The surface this antibody covered on acyl carrier protein from Bacillota was mostly helical and strongly acidic. Glutamates and aspartates surrounded a small hydrophobic patch, with a glutamine and a loop lysine alongside.

The target sequence: MAFDKIREIIVEQLKVDIDSVTMNTDLLKDLEADSLDAAEILVAIEEEYDIEIPEEEADKFQKVADIVNYVEENR

The starting antibody Fv: VH: EVQLVQSGAEVKKPGSSVKVSCKASGGSLRHYSVSWVRQAPGQGLEWMGAIIPALDTTNYAQKFQGRVTITADESTSTAYMELSSLRSEDTAVYYCARQRPGSDPLAYWGQGTLVTVSS VL: NFMLTQPHSVSESPGKTVTISCTRSSGSITREFVQWYQQRPGSAPTTVIYENNKRPSGVPDRFSGSIDSSSNSASLTISGLKTEDEADYYCQSFDRSTRALVFGGGTKLTVL

Here is the predicted structure of the unmutated complex.
């Protein structure tokens, strides 16, 4: 399941507690990531899964679940 | 396995510019941060700046702001560092290195490019 | 904006243990990961420790990293010193406010 790897990427990029990252977590509100942090996380996810995430789709992401679902549908 | 291959050594006069290339083989630079790090003779490592090609974002160390330009050409998997208004203090080996964006280690390093600035 | 300070040189005999310190000047050492690089003469640096205390594949377990929040420092420890360990060692961290990499000044390890 993509969640575990996506959580690892988020933890490494933001230096946050792994238990603070759930499917319901909001990167900006809950983890205080800025927009550049979020962009860098998505770039790392694109590399991990060899996918491209269009900016229009990325702009809709609010929770970790949104990212996980996109990755599962497009991997 | 990814290898970073840099352009050859250069000898430059003060006041000129140098452009060093860094080509990835066996992999890509697009989704990574590519840093440029220099090392003057007998001295330590000095970070100059980086580019993330997928985001087309650059970040330069304050010391080099205004003199350094870092670019990438995704079609050739090549990053470039151009340093202008060269001085003798810029004599150094220039390395490129690739990492995941953020705080990951510089996992792959180029072989280094010696740039000598002399009158 | 912070600096990482390392001793200029350390030396020790083969088979012994050496520790190289890396002290952060402002802000907590725990805020960002610390990496350690080994550089042999004439070669590019290579990673020996990442994320404070992890070893890349191929790096012997006699290399270890640690963090001491009370002294605001990171340490690289090399046990069972071998002559091949003679090199320069750099710590490196990340300044999130400027998004810049910060290197320590480097430590020359001599194995006598």

Antibody residues are marked HC (heavy chain) or LC (light chain) and numbered sequentially along each chain; unmarked residues belong to the target. Each design was built on and compared with the reference, the best design so far. All structures were modeled, and the effects on binding are estimates that no experiment has tested.

The first design changed HC leucine 55 to methionine, at a CDR-H2 position resting against Ala39, Glu40 and Val43. Predicted affinity fell sharply, and no reliable bound structure emerged. Methionine is also hydrophobic, but its flexible, unbranched chain may have fitted this patch less snugly.

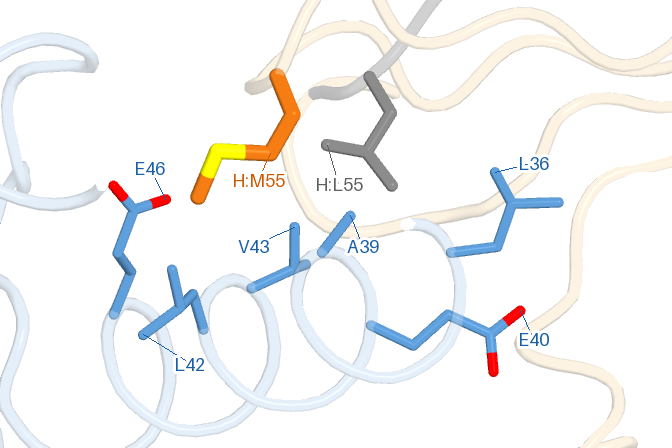
HC leucine 55 to methionine near Ala39, Glu40 and Val43, with the old side chain gray, the new one orange and target residues blue. Only one of the repeated predictions is pictured each time, with dashes for its possible hydrogen bonds; the description keeps to bonds found in a majority of the models.

Next, HC alanine 54 to glycine was paired with HC arginine 100 to lysine. The alanine had touched Val43, while the arginine formed a salt bridge with Glu48. The pair ranked far lower and left the binding geometry uncertain. Either a missing methyl group or a shorter cationic side chain could have been responsible.

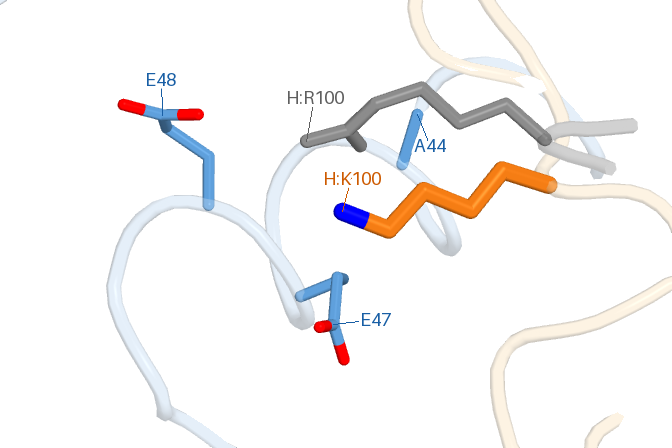
HC arginine 100 to lysine, with Ala44, Glu47 and Glu48.

HC tyrosine 32 to isoleucine came with HC isoleucine 52 to histidine. The tyrosine had leaned on and hydrogen-bonded to Glu47, and HC Ile52 had contacted Glu40. Predicted binding was much weaker, with no trustworthy new contacts. An isoleucine side chain cannot hydrogen-bond, although either mutation might have caused the loss.

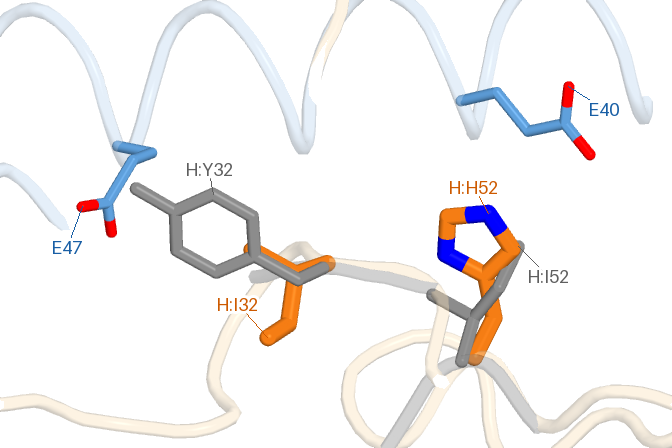
HC isoleucine 52 to histidine and HC tyrosine 32 to isoleucine, beside Glu40 and Glu47.

HC alanine 54 to tyrosine replaced the methyl group against Val43 with a large aromatic side chain. This design ranked far worse and could not be placed reliably. The ring plausibly needed more room than the helix allowed.

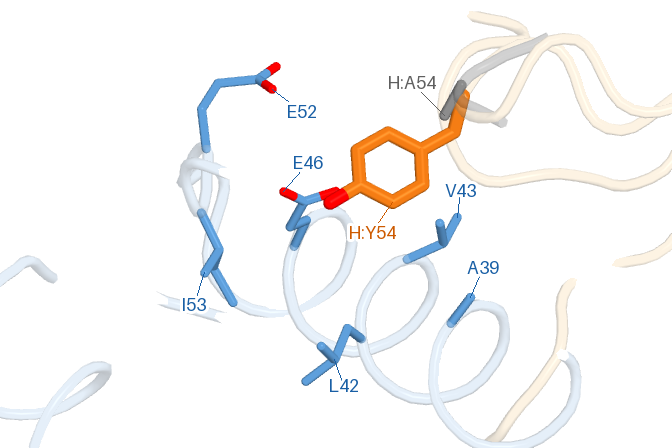
HC alanine 54 to tyrosine, near Leu42, Val43 and Glu46.

HC isoleucine 52 to valine trimmed one carbon from the side chain touching Glu40. Predicted affinity fell steeply. Without a dependable structure the cause was unclear, though the extra carbon may have helped support CDR-H2.

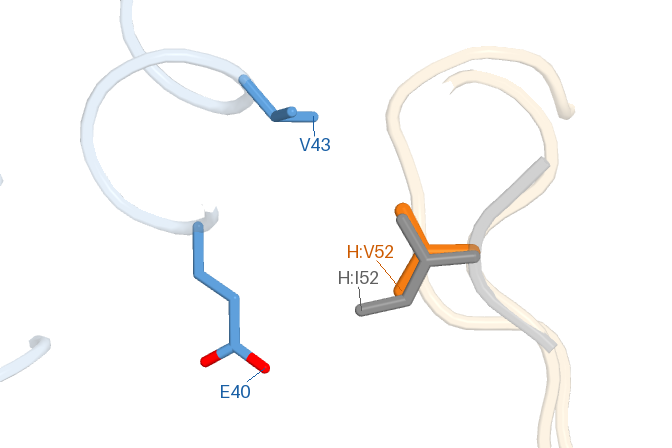
HC isoleucine 52 to valine, with Glu40 and Val43.

In CDR-H3, HC proline 101 to serine altered a residue that lay against Glu40 and made a backbone hydrogen bond to Gln13. It ranked much lower, its placement unresolved. Proline restricts the backbone, so serine may have loosened the loop while offering less packing surface.

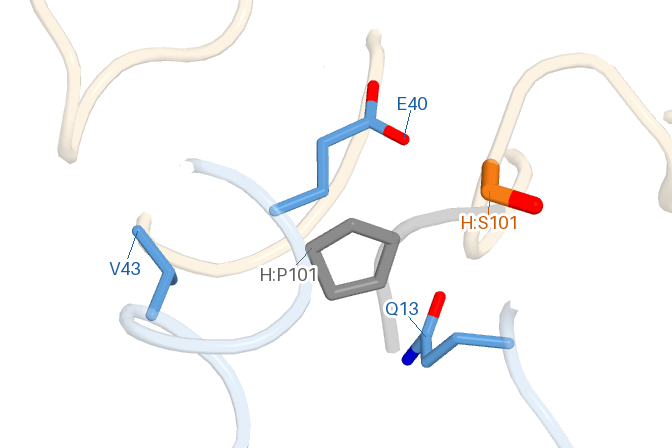
HC proline 101 to serine, near Gln13, Glu40 and Val43.

HC tyrosine 32 to proline removed the ring and hydroxyl at a CDR-H1 position engaging Glu47. The mutation was expected to reduce affinity greatly, and it gave no convincing complex. Besides sacrificing that contact, proline could have distorted the loop.

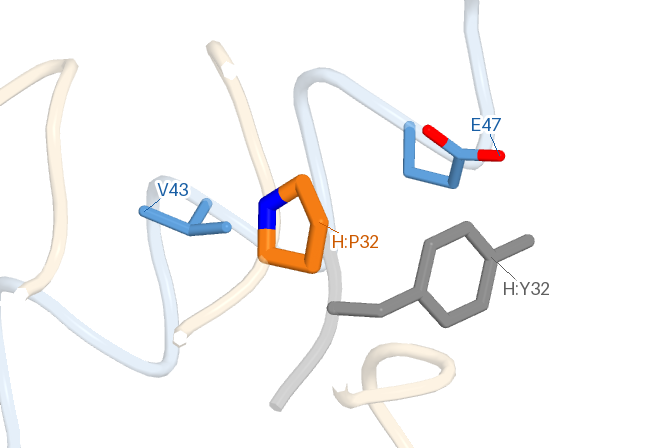
HC tyrosine 32 to proline, beside Val43 and Glu47.

HC glycine 102 to lysine added a positive charge where CDR-H3 only grazed Gln13 and Glu40. Predicted binding was far weaker, and the lysine's contacts were uncertain. Although the charge suited an acidic surface, the loop may have needed glycine's small size or backbone freedom.

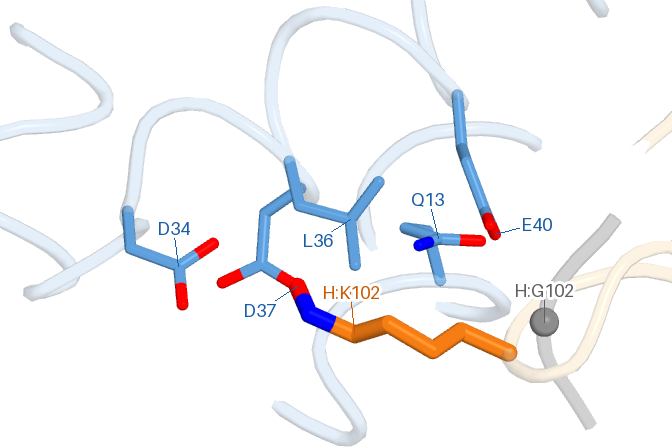
HC glycine 102 to lysine, with Gln13, Asp37 and Glu40.

HC arginine 30 to glycine removed a CDR-H1 side chain that had no consistent target partner. The design ranked far worse and lacked a well-defined binding mode. Contacts did not explain this; glycine perhaps made the loop too mobile.

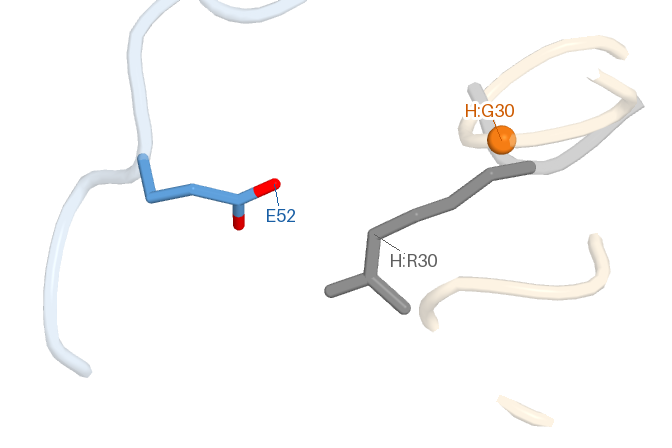
HC arginine 30 to glycine, with the target's Glu52.

In CDR-L3, LC arginine 99 to lysine kept the charge of a residue that bridged Asp34, Asp37 and Glu40 and rested on Leu36. Predicted affinity fell a long way, leaving no credible structure to inspect. Arginine's broad guanidinium group can engage several carboxylates together, which lysine's amine probably could not match.

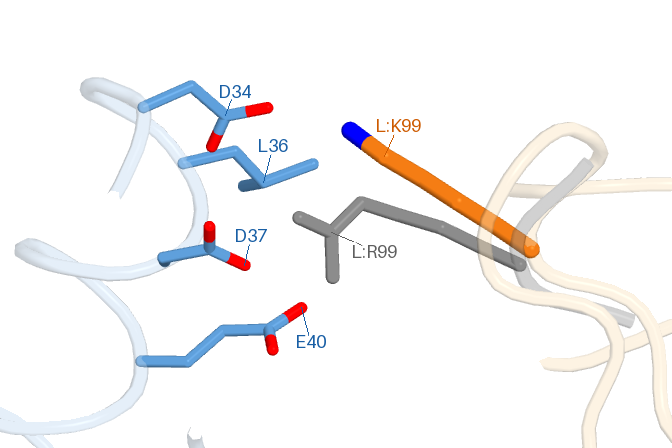
LC arginine 99 to lysine, among Asp34, Leu36, Asp37 and Glu40.

HC proline 101 to histidine was combined with LC arginine 96 to histidine. The proline had contacted Gln13 and Glu40; the arginine had hydrogen-bonded to the Gln13 backbone and paired with Asp37. Together they ranked far lower, with the interface poorly defined. Lost loop rigidity, lost charge or both could account for it.

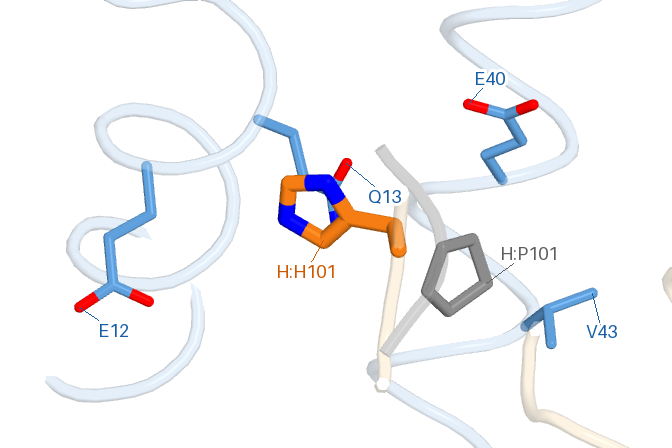
HC proline 101 to histidine, near Glu12, Gln13 and Glu40.

LC arginine 31 to aspartate reversed a CDR-L1 charge that only brushed Lys15. Much weaker binding was predicted, and the antibody's position became uncertain. So slight a contact explained little, but the acidic target may have repelled the added negative charge.

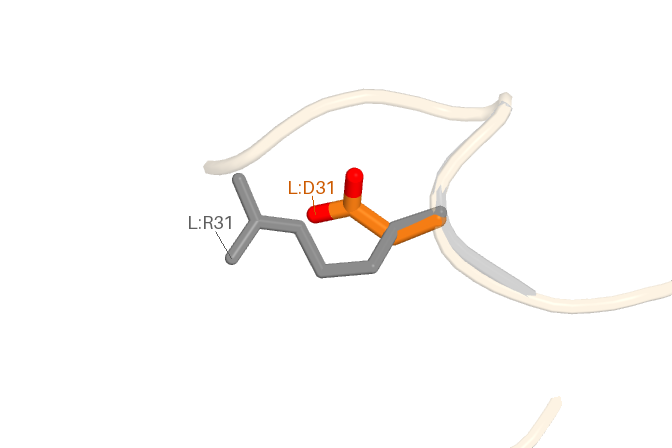
LC arginine 31 to aspartate, with no target residue near enough to draw.

HC serine 103 to proline came with LC asparagine 52 to aspartate. The old residues had made only glancing contact with Glu12 and Lys15, respectively. Predicted affinity rose sharply, and both mutations entered the reference. HC Pro103 settled against Gln13, and LC Asp52 formed a salt bridge with Lys15. Elsewhere, LC Glu32 gained a backbone hydrogen bond to Lys15, while HC Leu55 lost contact with Glu40. A stiffer CDR-H3 and a well-placed charge pair were both plausible contributors, but their effects could not be separated.

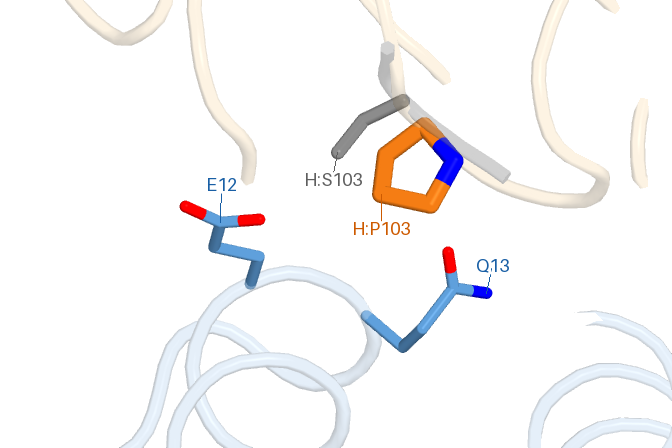
HC serine 103 to proline, beside Glu12 and Gln13.

On this reference, HC leucine 55 to tryptophan was joined by LC arginine 96 to valine. The leucine had covered Ala39 and Val43, and the arginine had held Gln13 and Asp37. The design ranked far worse, with no dependable arrangement on the target. Tryptophan may have been too bulky, and valine could not supply arginine's polar interactions; either might have sufficed.

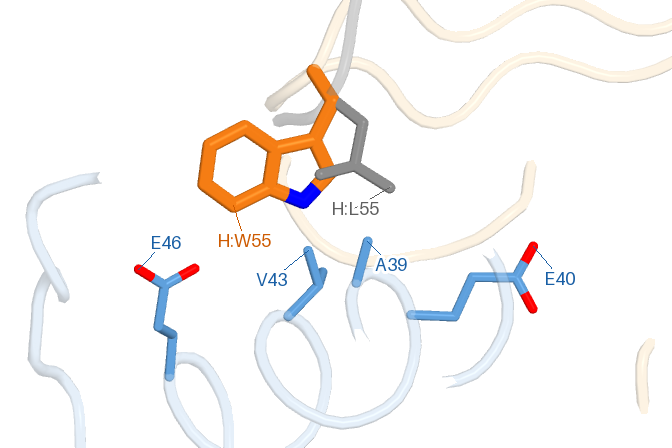
HC leucine 55 to tryptophan, near Ala39, Glu40 and Val43.

HC arginine 30 to glycine was then tried in the new background, where the arginine formed a salt bridge with the target's Glu52. Predicted affinity again fell heavily, and the complex was unresolved. Because glycine had also fared badly without that bridge, loop flexibility seemed the likelier cause.

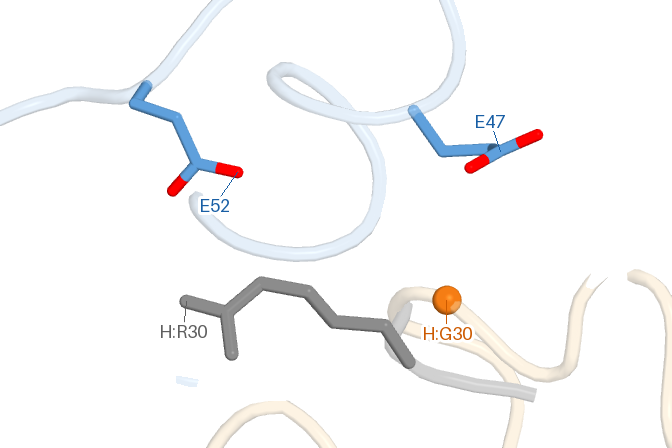
HC arginine 30 to glycine, with Glu47 and Glu52.

HC arginine 30 to tyrosine exchanged the same partner of Glu52 for an aromatic residue. It ranked higher and became the reference. The tyrosine made no lasting target contact, so the interface offered no direct explanation. It may have supported the shape of CDR-H1 better than arginine, and far better than glycine.

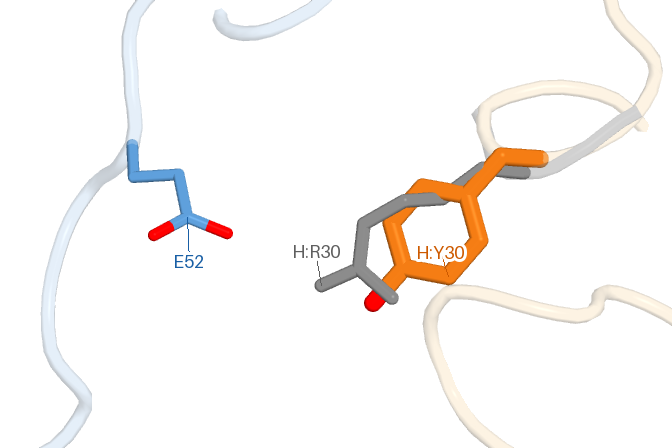
HC arginine 30 to tyrosine, with the target's Glu52.

Next door, HC histidine 31 to asparagine changed a residue that lay across Val43, Glu46 and Glu47 and hydrogen-bonded to Glu47. Predicted binding was weaker, so histidine stayed. Asparagine preserved the hydrogen bond and the packing against Val43 and Glu47, but lost Glu46, suggesting that the ring's wider reach mattered.

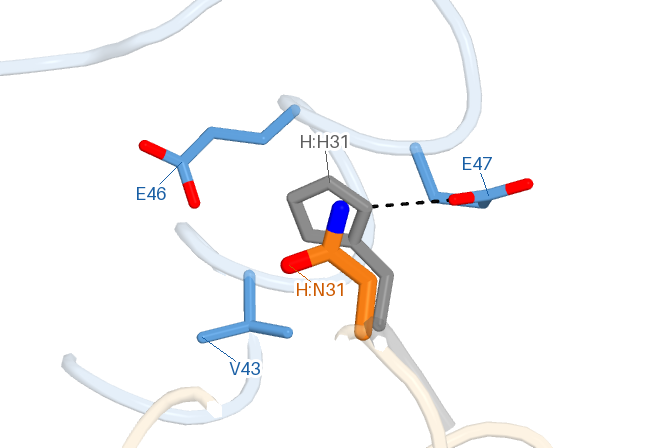
HC histidine 31 to asparagine, beside Val43, Glu46 and Glu47.

HC aspartate 104 to histidine replaced a CDR-H3 carboxylate that sat close to the similarly charged Glu12. This mutation was expected to enhance affinity and was kept. Histidine packed against Glu12 and hydrogen-bonded to Gln13, although HC Ile52 lost its contact with Glu40. Trading repulsion for favorable contacts probably explained the gain.

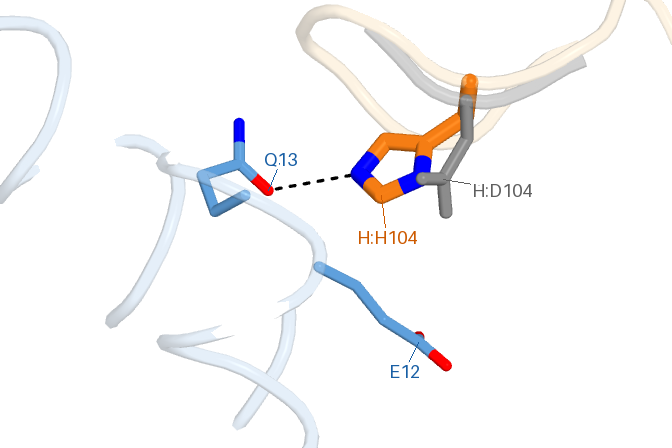
HC aspartate 104 to histidine, beside Glu12 and Gln13.

The best design overall carried HC Tyr30, HC Pro103, HC His104 and LC Asp52. It ranked far better than the start, and its interface was modeled with confidence.

Its sequence: VH: EVQLVQSGAEVKKPGSSVKVSCKASGGSLYHYSVSWVRQAPGQGLEWMGAIIPALDTTNYAQKFQGRVTITADESTSTAYMELSSLRSEDTAVYYCARQRPGPHPLAYWGQGTLVTVSS VL: NFMLTQPHSVSESPGKTVTISCTRSSGSITREFVQWYQQRPGSAPTTVIYEDNKRPSGVPDRFSGSIDSSSNSASLTISGLKTEDEADYYCQSFDRSTRALVFGGGTKLTVL

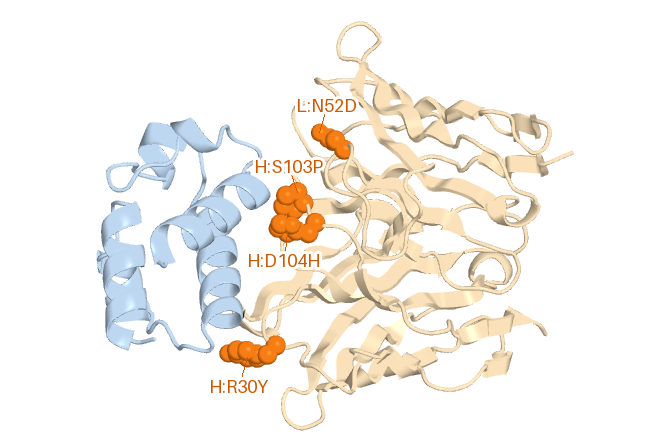
The final complex, with the target pale blue, the antibody pale orange and side chains that differ from the start as orange spheres.

Against this target, the predictions favored charges matched to their immediate neighbors. LC Arg96 and LC Arg99 served the acidic cluster around Asp37 and Glu40, and lysine was no substitute for the latter. In the best design, acidic LC Asp52 met Lys15, which also received backbone hydrogen bonds from CDR-L1 and lay against LC Phe33. Beside Glu12 and Gln13, the preferred CDR-H3 had HC Pro101 and HC Pro103 flanking HC Gly102, followed by hydrogen-bonding HC His104 in place of an acid.

Along the helix bearing Val43, the predictions favored small HC Ala54 and branched, hydrophobic HC Leu55, with HC Ile52 retained nearby. The polar rings of HC His31 and HC Tyr32 suited the stretch at Glu46 and Glu47. The changes to avoid were glycine at HC position 30, bulk at HC positions 54 and 102, and an acid at LC position 31. Even conservative swaps of the branched CDR-H2 residues carried a large predicted cost.